# Shaping a minibinder for a Zn-ribbon-like protein from Actinomycetes

A surface that mixes greasy and charged side chains poses a double problem: a binder must cover the nonpolar atoms without stranding polar groups away from water. The target here, a conserved Actinomycetes protein with a Zn-ribbon-like motif, presents such a surface, built from helices, short strands and loops.

Target sequence: MGEADLAELLAFIPRWLAVVDAETPRQRAAELNELLTMSSSHPRLTDHADGGWHIHYRDDDLGLAGVVRAVVSVGTALHLTGRGMDRLSRCALAECGRAYGDFTRAGRQRYCSHACANRDAVRRFRARRAERSG

The starting design is a helical minibinder of 69 residues: MDDEFFREIIEALEELRRRLEEAGDKDNVKDVPAIAVFVKYIVEDFRFDFDFDDEAMREFREGFERLRR

Co-folded model of the target and the binder:
Amino acid sequence: MGEADLAELLAFIPRWLAVVDAETPRQRAAELNELLTMSSSHPRLTDHADGGWHIHYRDDDLGLAGVVRAVVSVGTALHLTGRGMDRLSRCALAECGRAYGDFTRAGRQRYCSHACANRDAVRRFRARRAERSG
Amino acid sequence: MDDEFFREIIEALEELRRRLEEAGDKDNVKDVPAIAVFVKYIVEDFRFDFDFDDEAMREFREGFERLRR
Repeated sequence: MGEADLAELLAFIPRWLAVVDAETPRQRAAELNELLTMSSSHPRLTDHADGGWHIHYRDDDLGLAGVVRAVVSVGTALHLTGRGMDRLSRCALAECGRAYGDFTRAGRQRYCSHACANRDAVRRFRARRAERSG
Repeated sequence: MDDEFFREIIEALEELRRRLEEAGDKDNVKDVPAIAVFVKYIVEDFRFDFDFDDEAMREFREGFERLRR
């Protein structure tokens, strides 16, 4: 991977995080549409890899950064339209704040991981004890 | 072909994380694993749209676990 690829990925991160941090579904769609325009291509039919005919949303001659941008952008759109526009958020543990996608059946995930959920529960327990002791 | 493509994606994200750590960019470093988690889930859920076979998916998953650390 060359320096140009790295620079493209660095520029992509904050653009994707704008989709994560959008305040309304309408804002999220607007941010994601801009990202799709920059990072994907018109749909095309292909039949390579013995998988039969299927549709691609990217050029076949992209560099590595271009492929990553296309996969993430189109995949985010497919995830949100298939599962819900609210299925992309940041971890509820304040010291974590990692972006995450909610792929659970219920769609009520609040932490990026079980570890963060546990850590927050322990923190709340300790805070209650400190308040009672102090 | 597709197996090499997965390896290249993981290597690119690992290099990106390494460069962000060297620069002390704590805000962007923390979200590289989140991008990788998202890529993993999308690739696993929509793999027929991306022409990935089972072996390529296994290697992708293994590389992805390295990124989550």

Structures and binding outcomes alike are computed, with no affinity measurements behind them. Each trial makes one or more substitutions in the binder and is compared with the running best. At the outset this is the starting design, which the prediction cannot place on the target with confidence.

## Side chains along the three helices

Trial 1 is F5N. Benchmarked against the starting design, the variant ranks about equally for predicted binding. The substitution trades an aromatic ring in the binder's first helix for a small polar amide. Neither version has a reliable pose, so contacts cannot explain the result, and Phe5 stays.

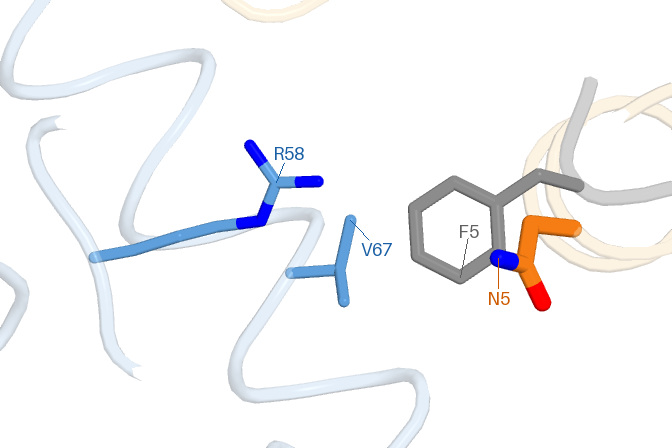
F5N near target Arg58 and Val67, with the old side chain in gray, the new one in orange and target residues in blue. In every panel, a dashed line is a polar contact in that particular model; the text follows the consensus of the predictions, so the two can differ.

Trial 2 is F38Y. If it is introduced into the binder, binding is predicted to improve greatly. A defined pose emerges, in which Tyr38, on the second helix, packs against target Trp16, Val72, Gly75, Thr76, His79, Leu88 and Phe103 and forms a hydrogen bond to His79. Tyrosine keeps the broad ring of phenylalanine and adds only a hydroxyl, a combination that plausibly suits a mostly nonpolar pocket with a polar partner in its wall. This variant becomes the running best.

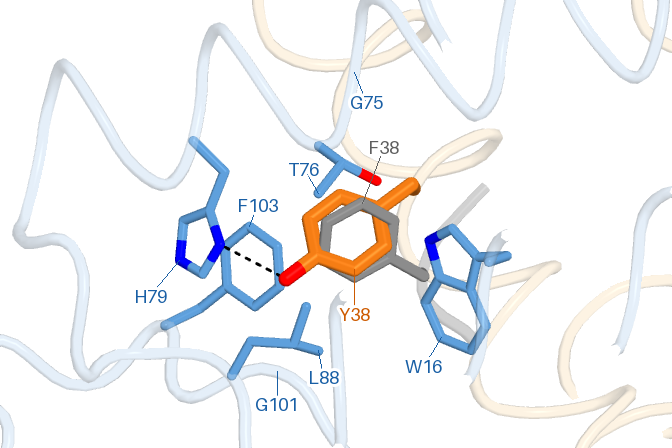
F38Y among target Trp16, Gly75, Thr76, His79, Leu88, Gly101 and Phe103.

Trial 3 is I35L+F64V, for which the model gives improved binding. Binder Leu35, a turn from Tyr38, lies against target Trp16 and Val72 just as isoleucine does. Position 64, in the third helix, has no persistent target contact with either side chain. Elsewhere, binder Lys30 and Pro33 reach target Gly97 and Arg98, and the first helix exchanges some contacts. Leucine generally favors helices more than isoleucine, which may help, but neither substitution can be credited alone. Both are carried forward.

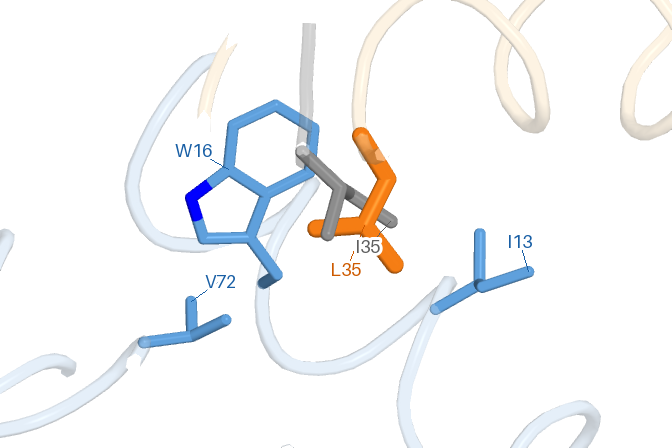
I35L beside target Ile13, Trp16 and Val72.

## The target's amino terminus and the Arg90 to Arg98 region

Trial 4 is R19I. Predicted binding after this substitution is worse than that of the running best. Arg19, in the binder's first helix, forms a salt bridge with target Glu3, whereas isoleucine only grazes target Leu6. Nearby packing rearranges, with binder Leu16 moving from target Leu6 to Leu10. A short, branched hydrocarbon probably cannot make up for the lost charge pair, and Arg19 is retained.

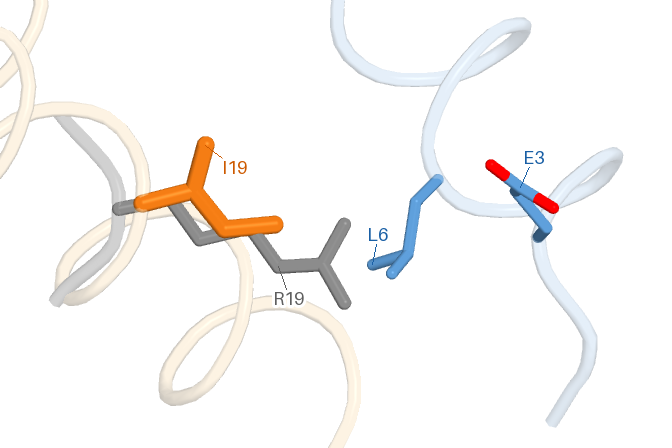
R19I near target Glu3 and Leu6.

Trial 5 is R19M. Benchmarked against the running best, this variant ranks lower for predicted binding. Methionine is longer and more flexible than isoleucine, yet it too gives up the bridge to target Glu3 and merely brushes Leu6. Two differently shaped nonpolar residues give the same result, which suggests that arginine's charged, hydrogen-bonding tip is what matters here. Arg19 again stays.

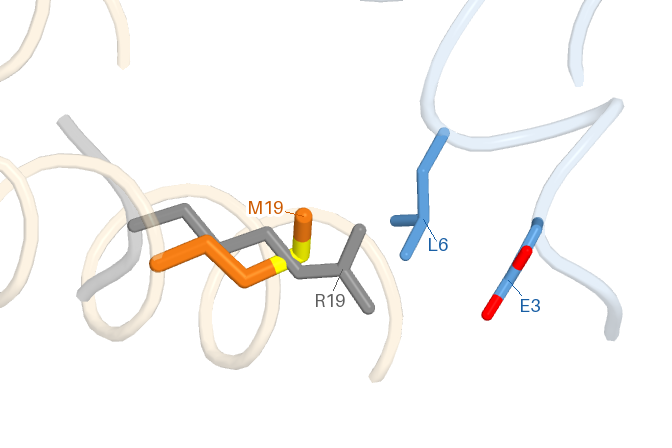
R19M near target Glu3 and Leu6.

Trial 6 is K30I+Y41F. With these substitutions, binding is expected to weaken. Lys30, on the binder's second helix, packs against target Gly97 and Arg98 and hydrogen bonds to Arg98 through its backbone, although it sits near the like charge of Arg90. Isoleucine removes that repulsion but loses the hydrogen bond and scarcely reaches Cys96 and Arg98. Binder position 41 packs on target Phe103 with or without its hydroxyl. The contacts point toward position 30 as the cause, but the pairing leaves this unproven. Neither substitution is kept.

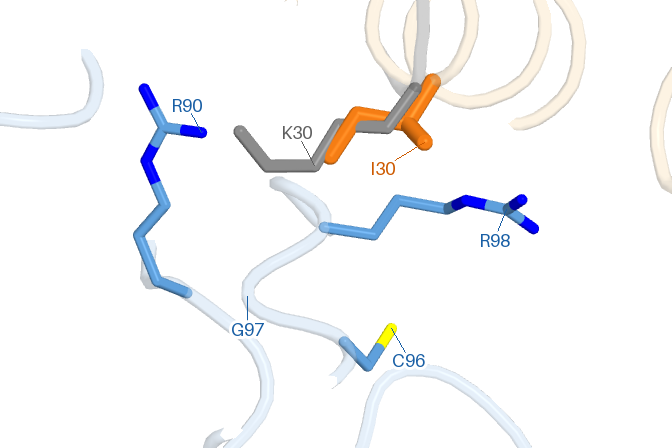
K30I beside target Arg90, Cys96, Gly97 and Arg98.

Trial 7 is P33Q, and the computed result is improved binding. Binder Pro33 simply rests against target Arg98, while glutamine forms a hydrogen bond to it. Replacing proline also restores a backbone NH, which may let the second helix form more regularly. The pose shifts, bringing binder Phe5 and Ile9 onto target Val71 and binder Ala12 onto target Leu64, so the gain may extend beyond the new bond. Gln33 joins the running best.

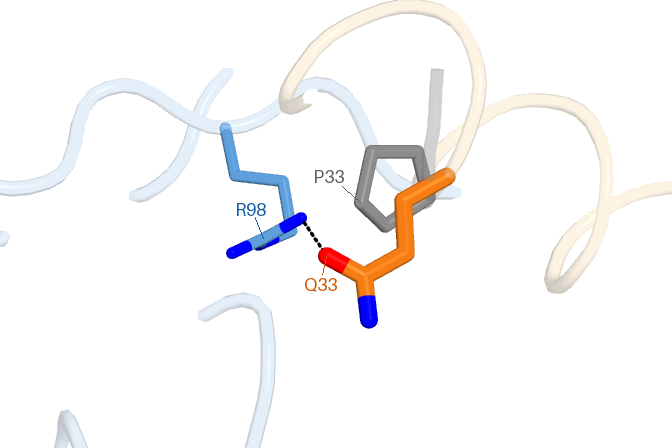
P33Q beside target Arg98.

Trial 8 is D31A+G63R. Modelled binding is on par with that of the running best. Binder Asp31 packs on target Leu17 and forms a salt bridge with Arg90; alanine loses the bridge and only skims Ile13 and Leu17. In the third helix, Gly63 lightly touches target Asp5 and Leu64, and its arginine replacement finds no lasting partner. The pose shifts and binder Arg19 regains a salt bridge to target Glu3, so gains may be offsetting losses. The running best is unchanged.

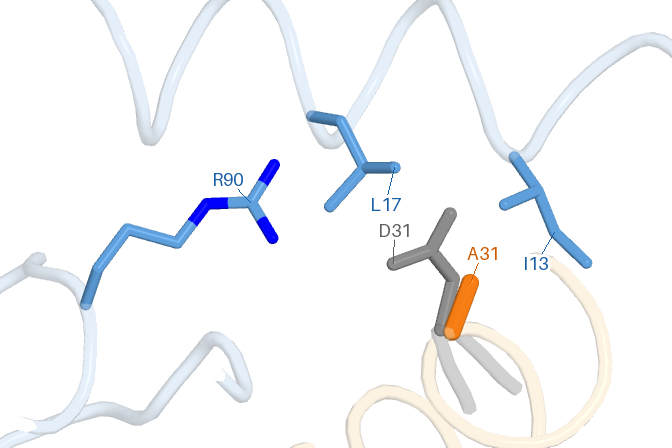
D31A near target Ile13, Leu17 and Arg90.

Trial 9 is V64F+R66Q. Benchmarked against the running best, the variant ranks about equally for predicted binding. Binder position 64 makes only glancing contact with target Leu64 as either valine or phenylalanine. Further along the third helix, Arg66 forms a salt bridge with target Asp5, while glutamine instead packs on target Met1 and hydrogen bonds to the backbone of Gly2. One polar contact apparently can stand in for another at this edge. The pair is not adopted.

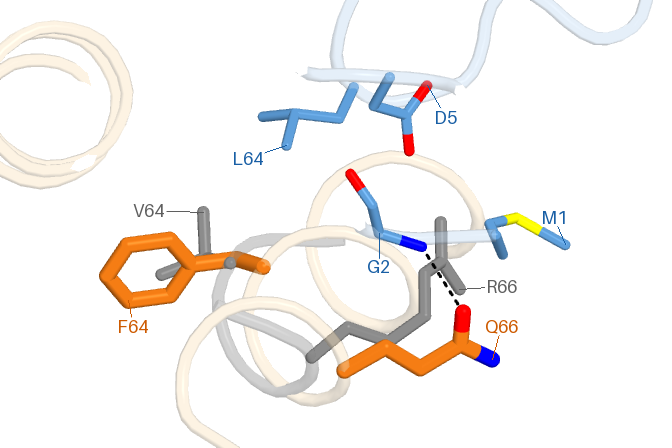
R66Q and V64F near target Met1, Gly2, Asp5 and Leu64.

## The Trp16 pocket and the surrounding helices

Trial 10 is D31E+Y38M. If this pair is introduced, binding is predicted to improve. Binder Glu31 keeps aspartate's contacts with target Leu17 and Arg90, and its extra methylene may make the salt bridge easier to reach. Binder Met38 still packs on target Trp16, Thr76, Leu88 and Phe103, but lets go of Gly101 and His79, including the hydrogen bond. That bond is therefore dispensable in this background, perhaps because flexible methionine fills enough of the pocket. The contacts do not show where the gain arises, and both substitutions are carried forward.

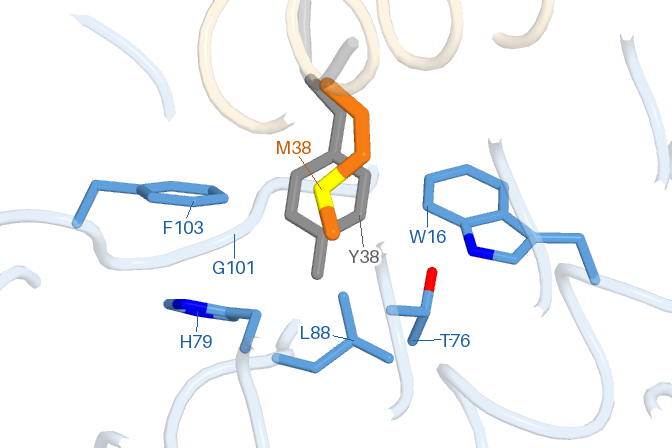
Y38M among target Trp16, Thr76, His79, Leu88, Gly101 and Phe103.

Trial 11 is A56M, for which the model gives severely impaired binding. Ala56, in the binder's third helix, lies just within reach of target Leu62 and Val67. Methionine makes no stable target contact, and the pose shifts: binder Leu16 leaves target Leu6, and binder Arg19 loses its hydrogen bond to the backbone of target Met1. A likely reading is that the larger side chain has no room and displaces the binder. Ala56 stays.

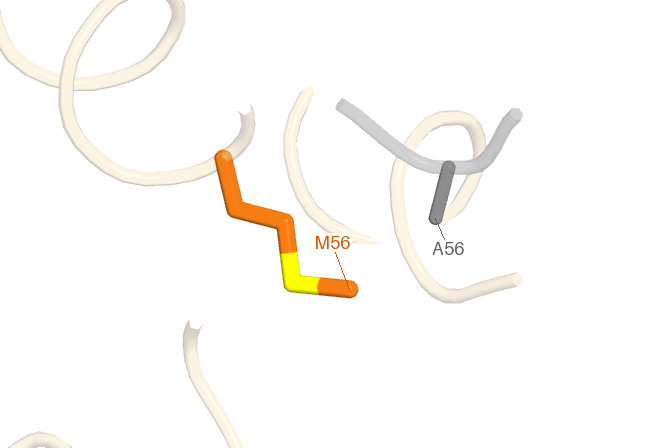
A56M with the old binder laid onto the new pose, where no target residue is close enough to be drawn.

Trial 12 is F6M+M38Y. Predicted binding is better than that of the running best. Binder Tyr38 recovers the packing on target His79 and Gly101 and the hydrogen bond to His79. Position 6, in the first helix, has no sustained target contact as phenylalanine or methionine. Elsewhere, binder Ile42 reaches target Phe103 and binder Asp53 forms a salt bridge with target Arg58. The more complete pocket contacts are an attractive explanation, although an indirect effect of Met6 cannot be excluded. Both substitutions enter the running best.

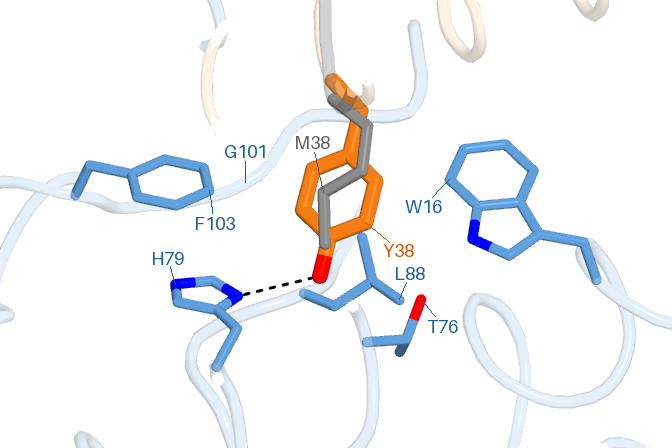
M38Y among target Trp16, Thr76, His79, Leu88, Gly101 and Phe103.

## Around target Leu64 and Val67, and along the second helix

Trial 13 is L67I. With this substitution, binding is expected to stay about the same. Near the end of the binder's third helix, Leu67 packs on target Gly2, Leu6 and Leu64. Isoleucine loses Gly2 but keeps both leucines, suggesting that this patch accepts either branching pattern. Leu67 remains.

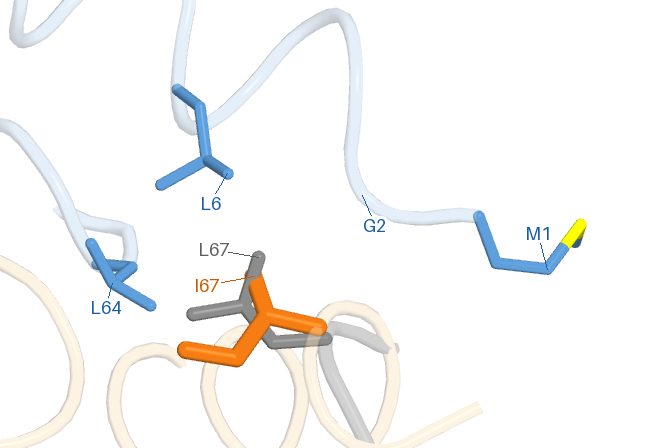
L67I near target Met1, Gly2, Leu6 and Leu64.

Trial 14 is F60L, and the computed result is impaired binding. Phe60, also in the third helix, packs on target Leu64 and Val67, while leucine holds no consistent contact. Binder Phe52 also loses target Leu62 and Ala70, and binder Glu55 loses its salt bridge to target Arg58. The ring seems to provide reach and to support its neighbors in a way that the smaller side chain cannot. Phe60 is retained.

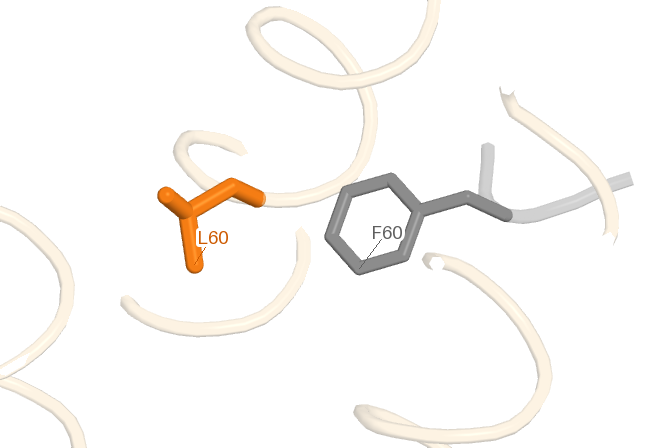
F60L with the old binder laid onto the new pose, where no target residue is close enough to be drawn.

Trial 15 is Y38T+F52L. Modelled binding is far worse than that of the running best. Of binder Tyr38's pocket contacts, threonine keeps only target Trp16; it has a hydroxyl but makes no bond to His79. Phe52, in the loop before the binder's third helix, covers target Leu62, Val67, Ala70 and Val71, and leucine holds on to none of them. The pose shifts. Lost nonpolar packing probably explains the decline, though it cannot be divided between the positions, and neither substitution is kept.

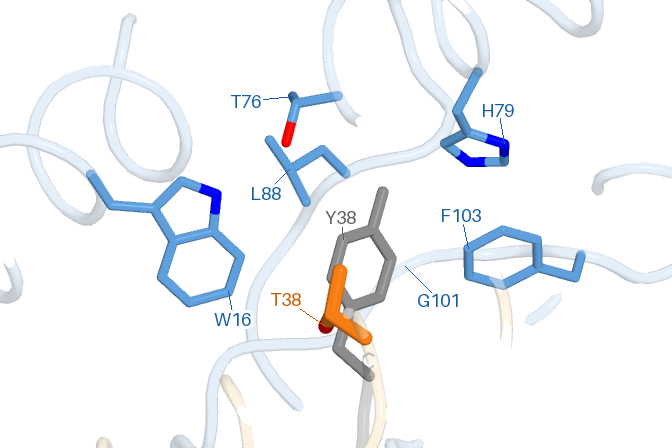
Y38T among target Trp16, Thr76, His79, Leu88, Gly101 and Phe103.

Trial 16 is F5G+K30M. Benchmarked against the running best, the variant ranks far lower for predicted binding. Binder Phe5 packs on target Val67, a contact that vanishes with glycine, which also tends to destabilize helices. Binder Met30 preserves lysine's packing and backbone hydrogen bond with target Arg98 but loses its hydrogen bond to the backbone of Cys96. The pose shifts, and binder Phe52 leaves target Leu62 and Val67. Either substitution could contribute, and both are discarded. The earlier tie for F5N says little about this position, since that design lacked a reliable pose.

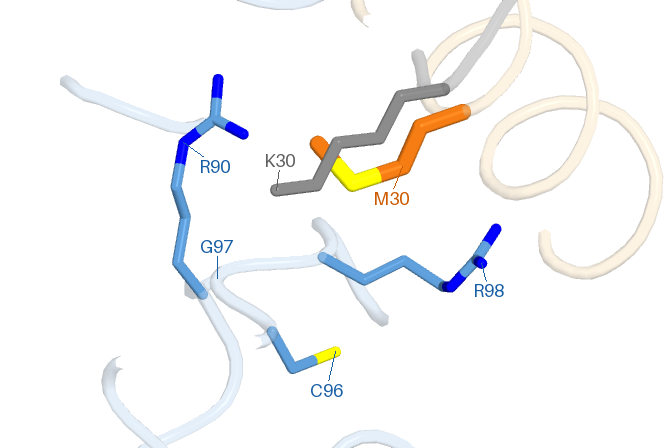
K30M beside target Arg90, Cys96, Gly97 and Arg98.

## What the target asks of a binder

The best design overall comes from trial 12 and differs from the start by F6M+D31E+P33Q+I35L+F38Y+F64V. It is predicted to bind far better than the starting design, with a confidently placed interface.

Final sequence: MDDEFMREIIEALEELRRRLEEAGDKDNVKEVQALAVYVKYIVEDFRFDFDFDDEAMREFREGVERLRR

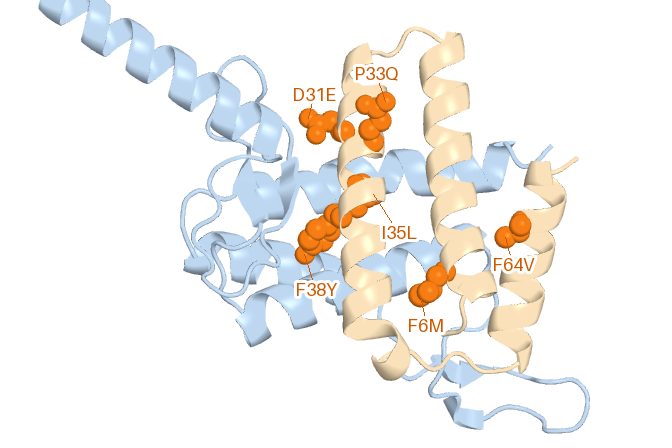
The final complex, with the target in pale blue, the binder in pale orange and side chains that differ from the start as orange spheres.

The predictions favor a long or large side chain at binder position 38, in the pocket lined by target Trp16, His79, Leu88 and Phe103. Tyrosine both fills it and bonds to His79, while methionine appears tolerated. Binder Leu35, Tyr41 and Ile42 pack around it. A second nonpolar patch, around target Leu62, Leu64, Val67 and Val71, is covered by binder Phe5, Phe52 and Phe60, with the clearest evidence for a ring at position 60. Nearby, small alanine is favored over methionine at position 56, and leucine or isoleucine serves at 67.

At the edges, the predictions favor polar side chains: binder Arg19 toward the target's amino terminus, Gln33 in place of proline near target Arg98 and, less certainly, Lys30 by the target's Cys96 loop and Glu31 opposite target Arg90. The changes to avoid are nonpolar replacements for Arg19, added bulk at position 56 and a smaller residue at 60. Shrinking positions 5, 38 or 52, or making position 30 nonpolar, also looks risky, although that evidence comes from paired substitutions.